The target is bacterial 6-carboxy-5,6,7,8-tetrahydropterin synthase.

Target sequence: MYILKTEASFDSAHFLAGYNGKCSNLHGHRWKIVLEVQTEELKEDVQHKGMYVDFGELKKDLRNIADSMDHALIIERNSLKETTFEALKSENFKIIELDFRPTAENMAKYFYEKIKILGYNMRAVTVYETPANSATYME

Starting nanobody, numbered sequentially along the chain: QVQLQESGGGLVEAGGSLRLSCLGSGLTFSKQNMGWFRQAPGKEREFVASISSSGRDTNYADSVKGRFTISRDNAKNTVYLQMSSLKPEDTAVYYCAGLDDSLLLVWGQGTQVTVSS

Modelled complex:
């Protein structure tokens, strides 16, 4: 079993609508996504001999996913008043609407599902909300 | 906007077969990797299969390898999941998924597959 690991970061704001605590306030994090992919066998073609995938390709895919979330407000759909949402939208702010509360746990599963669609054999995705606090999703 | 619509679900006896279809609209379908996921009652949604934009690379969950085949017809903007040797454990709502041009995850509404013993 071989495990390849890479990471990428993005800066985004969020809040946990209805949560009793500080996280209900709009706030930001420097999020870090740690991606772990796995294989039982390494490739034998000239381009990938002794590898599962090129780290350059893996890192590029993860960076594209991180960049898609970067410098945005991440919200659960319908968690803002319509007037507030429209005001933010009218300023051309980047808003990402998700169908779940944007916790580190749900974000880890969300990124896991995205990367699965890219065709990697997944081990885990870990999402750091802060340098000390993370959540991991694996199947 | 990208929209995905599944069809082909239904009731089938164990050992039987079904073919699910996922019609995509609103985007350049041939440039997107696509996948199938499923959610059984009381369980988390789980990966079933994925297919590259060209159709050349496919991946399967261990639980369905050898029984399910993902394919695509880019001229028809459609992804298929051919399911054979169905088991009661395959009972779930099956969802088609893809990434839009902004790399946001897009889901279909789901189609129910029920496998009776």
């Amino acid at each position: 079993m071989y495990i390849l690991k890479t990471e990428a970061s993005f800066d985004s704001a969020h809040f946990l609508a209805g949560y009793n605590g500080k996280c209900s306030n709009l706030h930001g994090h420097r999020w870090k996504i740690v991606l772990e992919v796995q294989t039982e066998e390494l490739k034998e073609d000239v381009q990938h001999k002794g590898m599962y995938v090129d780290f350059g390709e893996l890192k590029k895919d993860l960076r594209n996913i991180a960049d898609s979330m970067d410098h945005a407000l991440i919200i659960e759909r319908n968690s803002l008043k319509e007037t507030t949402f429209e005001a933010l939208k009218s300023e051309n702010f980047k808003i990402i609407e998700l169908d779940f509360r944007p916790t580190a746990e749900n974000m880890a599963k969300y990124f896991y599902e995205k990367i699965k669609i890219l065709g990697y054999n997944m081990r885990a995705v870990t999402v750091y909300e802060t340098p000390a606090n993370s959540a991991t999703y694996m199947e | 906007q990208v929209q995905l619509q599944e069809s082909g679900g239904g009731l089938v006896e164990a050992g039987g077969s079904l073919r699910l279809s996922c019609l995509g609209s609103g985007l350049t379908f041939s440039k997107q990797n696509m996948g199938w996921f499923r959610q059984a009652p009381g369980k988390e949604r789980e990966f079933v299969a994925s297919i590259s934009s060209s159709g050349r690379d496919t991946n399967y969950a261990d639980s369905v390898k050898g029984r399910f085949t993902i394919s695509r017809d880019n001229a028809k903007n459609t992804v298929y999941l051919q399911m054979s040797s169905l088991k009661p454990e395959d009972t779930a709502v099956y969802y088609c998924a893809g990434l839009d041009d902004s790399l946001l995850l897009v889901w279909g509404q789901g189609t129910q597959v029920t496998v009776s013993s």

All structures, and all gains, losses and ties, are computational estimates rather than measurements.

The first trial combines binder mutations N33->A, D57->E and L104->I. In CDR1, N33 hydrogen-bonds to the backbone of target I117 and L118. D57 in CDR2 makes no lasting contact, and L104 in CDR3 grazes target I96, Y110 and K114. The combination appears highly detrimental to predicted binding. The variant cannot be placed reliably on the target, so no contacts explain the loss.

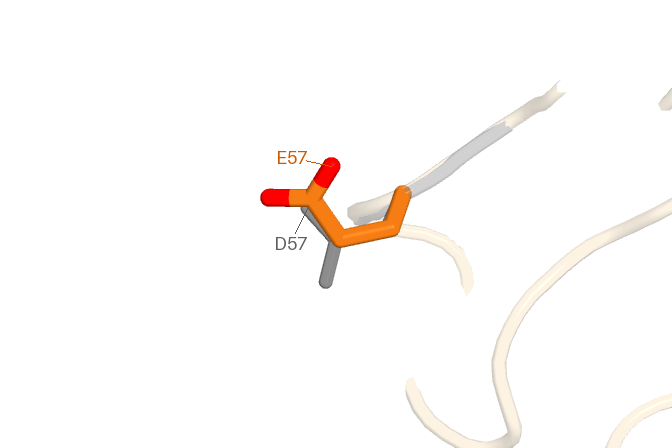
D57->E overlaid on the earlier pose, with the old side chain gray and the new one orange; target residues, blue in close-ups, are too distant to appear. Only one of the repeated predictions is pictured each time, with dashes for its possible hydrogen bonds; a bond that most other predictions lack is treated as absent in the text.

The next trial, again on the starting design, makes S50->E in CDR2, with A97->Y and L99->I in CDR3. S50 rests against target I117, A97 brushes it, and L99 contacts target K114 and L118. With these mutations, the modelled complex seems much more loosely bound. No dependable pose emerges, perhaps because larger side chains crowd target I117.

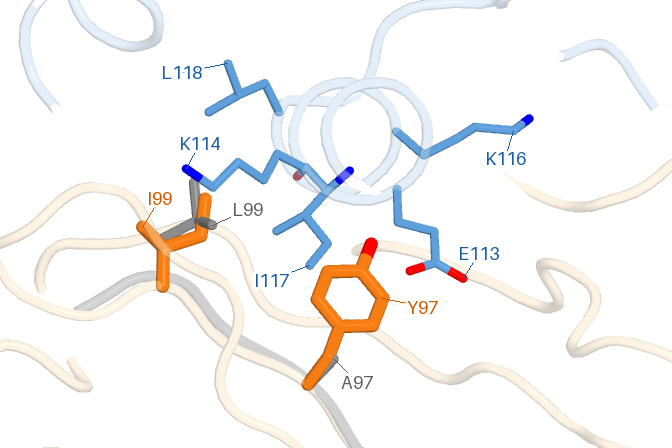
L99->I and A97->Y on the earlier pose, with target E113, K114, K116, I117 and L118.

Trial three pairs N33->Y with A97->V, replacing two binder residues that touch target I117, the latter only lightly. The predicted result is a large affinity loss. Placement is again uncertain; extra bulk at either position could be responsible.

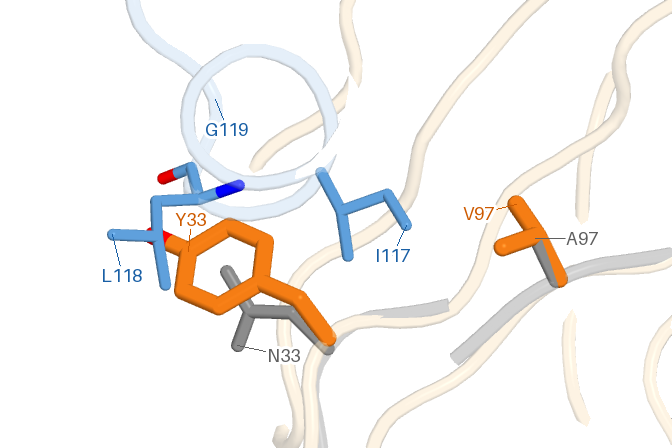
N33->Y and A97->V on the earlier pose, with target I117, L118 and G119.

Trial four makes L103->Y in CDR3. The leucine lies against target N64, and its backbone hydrogen-bonds to target K114. This mutation is expected to strengthen the complex, and the variant becomes the current lead. Tyrosine keeps the backbone bond, hydrogen-bonds to target D61 and N64, and nestles against both, along with I65 and L118. Its ring and hydroxyl likely suit a patch that mixes hydrophobic and polar groups. Binder N33 loses its hydrogen bonds, suggesting that they are dispensable.

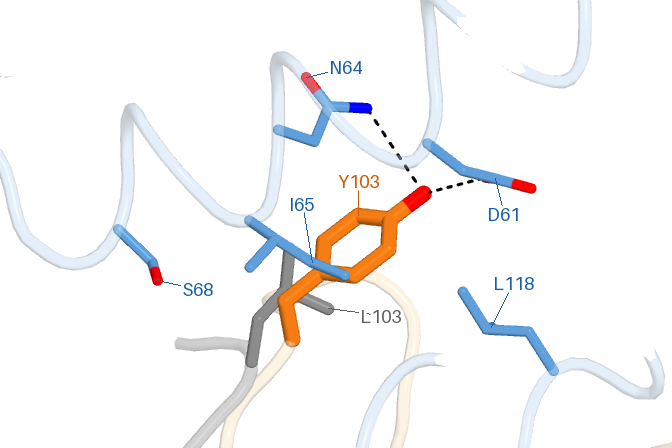
L103->Y with target D61, N64, I65, S68 and L118.

Trial five introduces N33->Y, S50->E and Y103->V. N33 and S50 both contact target I117, while Y103 bonds to target D61 and N64. With these mutations, the binder is predicted to grip the target far worse. There is no trustworthy pose to inspect. Valine cannot supply tyrosine's side-chain hydrogen bonds, but either accompanying mutation may also hurt.

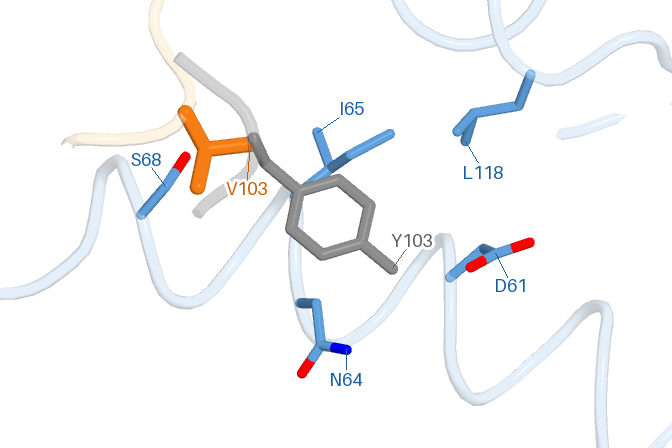
Y103->V on the earlier pose, with target D61, N64, I65, S68 and L118.

Trial six combines N59->D in CDR2 with L105->N in CDR3. N59 touches target G119, and L105 leans on target Y110 and K114. The pair appears severely detrimental to computed binding. The binder finds no convincing placement. A polar amide may be a poor substitute for leucine beside target Y110, though the added charge at binder position 59 could also matter.

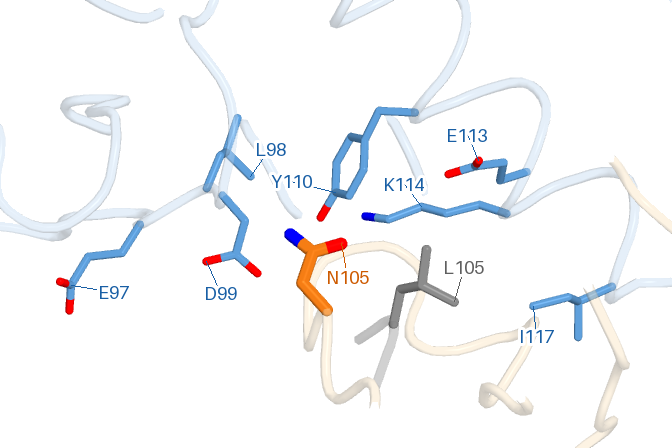
L105->N on the earlier pose, with target E97, L98, D99, Y110, E113, K114 and I117.

Trial seven makes Y103->N alone, replacing the ring that reaches target D61, N64, I65 and L118. The modelled complex seems more loosely bound. Asparagine retains only the backbone bond to target K114, and binder L99 loses touch with target I117 and L118. Polar contacts gained by binder N33 and E44 apparently do not compensate. Polarity alone seems insufficient at position 103 without tyrosine's reach and broad surface.

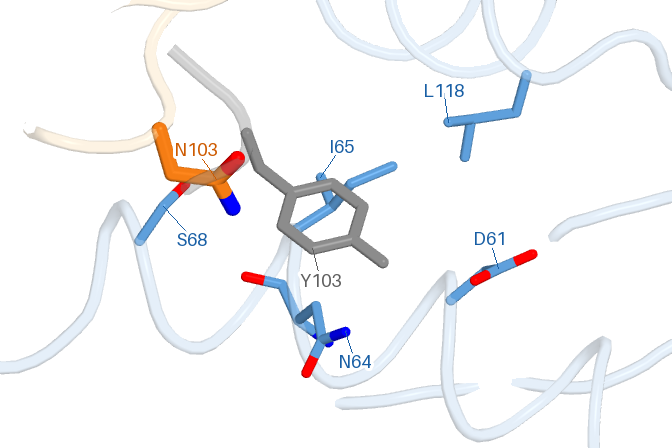
Y103->N with target D61, N64, I65, S68 and L118.

Trial eight tests L105->M, where leucine contacts target Y110 and K114. The prediction is approximate parity in affinity, so the current lead keeps leucine. Methionine holds on to target K114 and trades Y110 for E113 and I117. The flexible hydrophobic chain probably redistributes the packing without improving it.

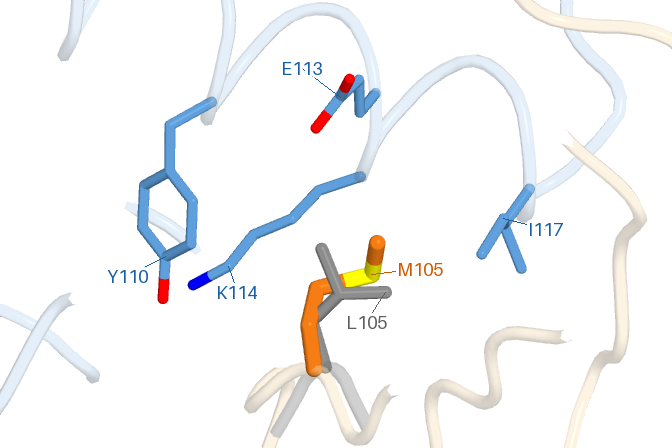
L105->M with target Y110, E113, K114 and I117.

Trial nine alters CDR3 with A97->L, L99->R and L105->E. A97 skims target I117, L99 meets target K114, I117 and L118, and L105 meets target Y110 and K114. The set is expected to weaken the complex greatly. No reliable structure results. Burying charges in place of leucines is a plausible cost, as is enlarging residue 97.

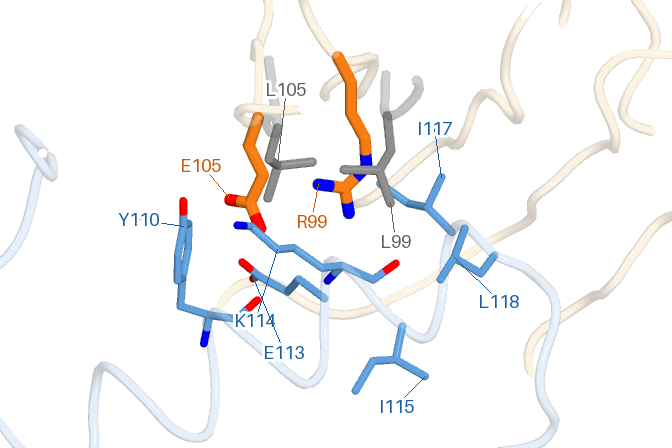
L99->R and L105->E on the earlier pose, with target Y110, E113, K114, I115, I117 and L118.

Trial ten pairs D101->E with L105->F, both in CDR3. D101 has no persistent partner, while L105 sits against target Y110 and K114. With this pair, the binder is predicted to grip the target better, and both mutations enter the current lead. Phenylalanine spans target Y110, E113, K114 and I117, uniting the contacts of leucine and methionine. Elsewhere, binder E44 gains a salt bridge to target K109 and binder L104 reaches target S68, while binder W107 leaves target E113. Since E101 also lacks a partner, the ring is the likelier contributor, although the trial does not isolate it.

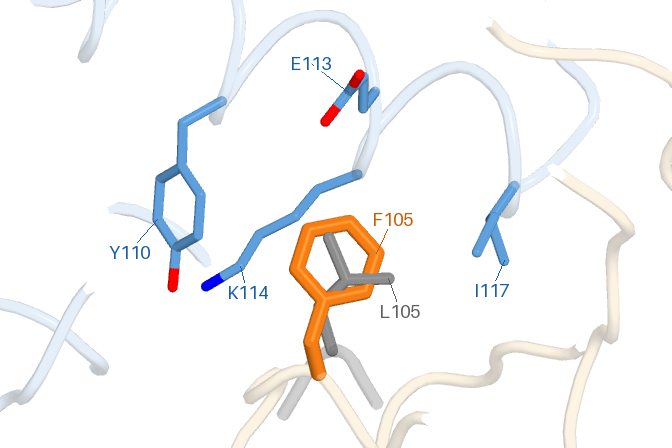
L105->F with target Y110, E113, K114 and I117.

Trial eleven makes L104->H, replacing a leucine that now touches target S68 and I96. The mutation appears largely inconsequential for predicted binding, and the current lead stands. Histidine keeps only the contact with target S68, suggesting that the one with I96 contributes little.

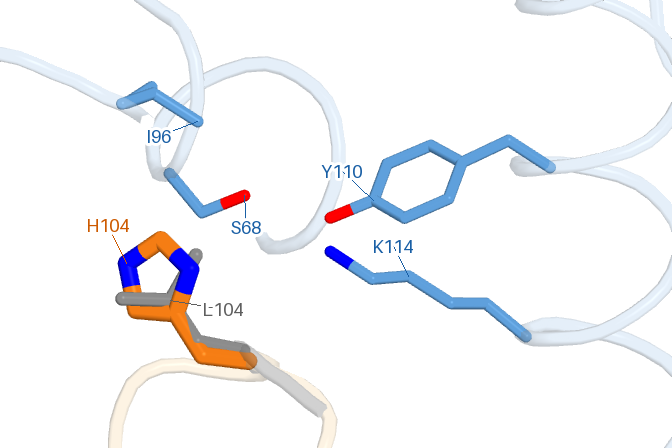
L104->H with target S68, I96, Y110 and K114.

Trial twelve combines N33->V, D57->K and L104->H. N33 again hydrogen-bonds to the backbone of target I117 and L118, D57 has no stable contact, and L104 touches target S68 and I96. The modelled complex seems more tightly bound, and all three mutations join the current lead. Valine fits against target I117 and L118, while binder S50 picks up a hydrogen bond to the I117 backbone. K57 remains unengaged, and H104 touches target S68. Because L104->H alone is about neutral, a compact hydrophobic residue at 33 is a reasonable explanation, but the charge reversal at 57 may contribute.

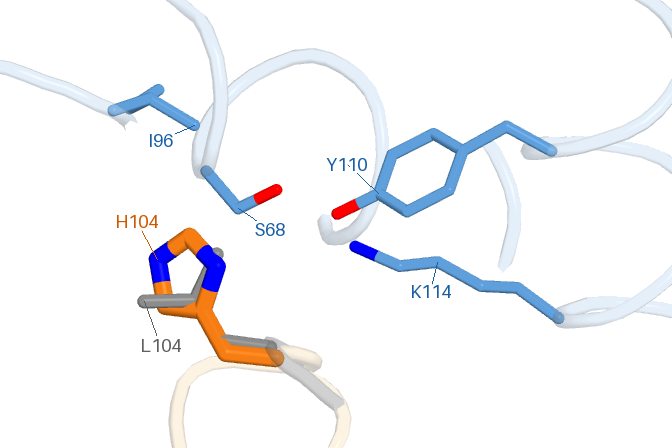
L104->H beside target S68, I96, Y110 and K114.

Trial thirteen makes N59->T, A97->L and F105->S. N59 contacts target G119, A97 grazes target I117, and F105 covers target Y110, E113, K114 and I117. The variant shows a steep loss in predicted affinity. Its pose is unresolved; removing the ring and crowding position 97 are both possible causes.

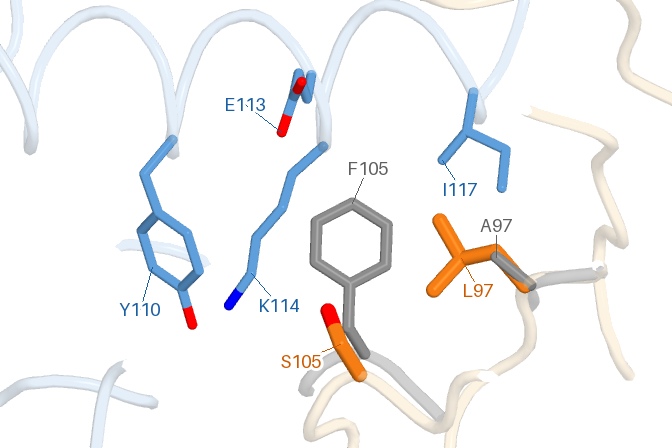
F105->S and A97->L on the earlier pose, with target Y110, E113, K114 and I117.

Trial fourteen introduces K57->L, A97->L and L99->M. K57 has no regular partner, A97 just reaches target I117, and L99 lies against target K114, I117 and L118. These mutations are expected to weaken the complex sharply. No credible pose is available, but every variant enlarging A97 shares this fate. Space there may be tight, although other mutations always accompany the change.

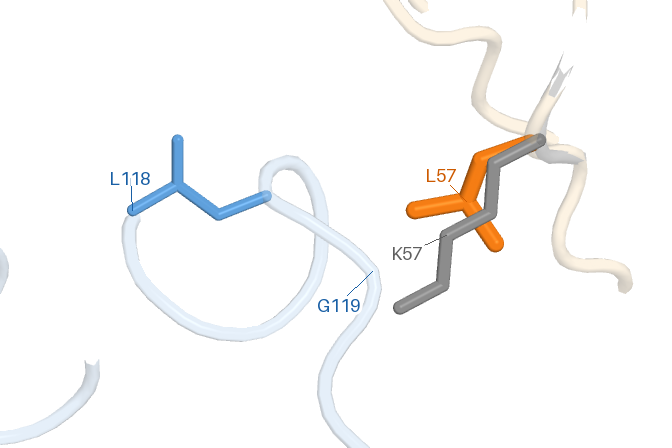
K57->L on the earlier pose, with target L118 and G119.

Trial fifteen tests N59->Y, where asparagine rests on G119 in a target loop. With this mutation, the binder is predicted to grip the target about the same, so the current lead keeps N59. Tyrosine also contacts only target G119, and its larger ring apparently finds nothing more to hold.

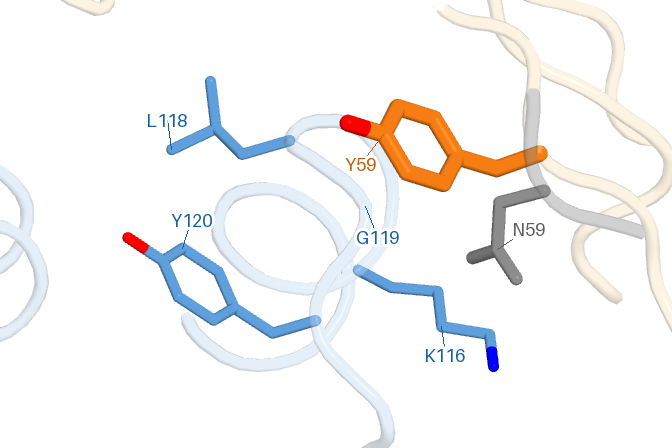
N59->Y with target K116, L118, G119 and Y120.

Trial sixteen makes Y103->L and F105->L. Y103's side chain engages target D61, N64 and I65, and F105 spans target Y110, E113, K114 and I117. The pair appears strongly detrimental to predicted binding. L103 touches target N64, I65 and S68 and keeps its backbone bond, but lacks tyrosine's side-chain hydrogen bonds. L105 misses target Y110, which instead hydrogen-bonds to binder H104. The aromatic residues therefore seem to offer more than hydrophobicity alone, though their separate shares are unknown.

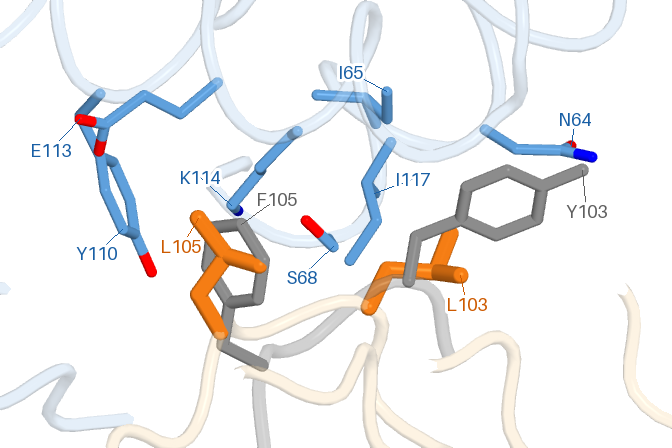
Y103->L and F105->L with target N64, I65, S68, Y110, E113, K114 and I117.

The best design is the lead from trial twelve, carrying N33->V, D57->K, D101->E, L103->Y, L104->H and L105->F. It is predicted to bind far better than the starting nanobody, with a confidently modelled interface.

Final sequence: QVQLQESGGGLVEAGGSLRLSCLGSGLTFSKQVMGWFRQAPGKEREFVASISSSGRKTNYADSVKGRFTISRDNAKNTVYLQMSSLKPEDTAVYYCAGLDESYHFVWGQGTQVTVSS

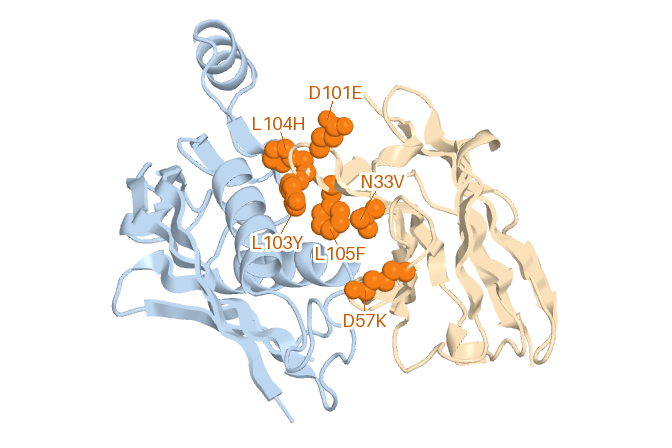
The final complex, with the target pale blue, the binder pale orange and mutated side chains as orange spheres.

Against this target, the predictions favor hydrophobic coverage of the helical surface from Y110 to L118. The binder supplies it with phenylalanine at 105, leucine at 99 and a compact valine at 33. The best-isolated preference is tyrosine at binder position 103, which combines packing with hydrogen bonds to target D61 and N64. The unchanged framework adds support: F37 and F47 lie against the helix, while E44 and R45 form salt bridges with target K109 and E113, respectively.

Binder positions 59 and 104 tolerate some variation, and 57 and 101 make no lasting contact. The predictions disfavor shortening Y103. Less certainly, since the evidence comes from combined mutations, they also disfavor enlarging A97, a bulky ring at 33, charge at 50 or 99, and polar side chains at 105.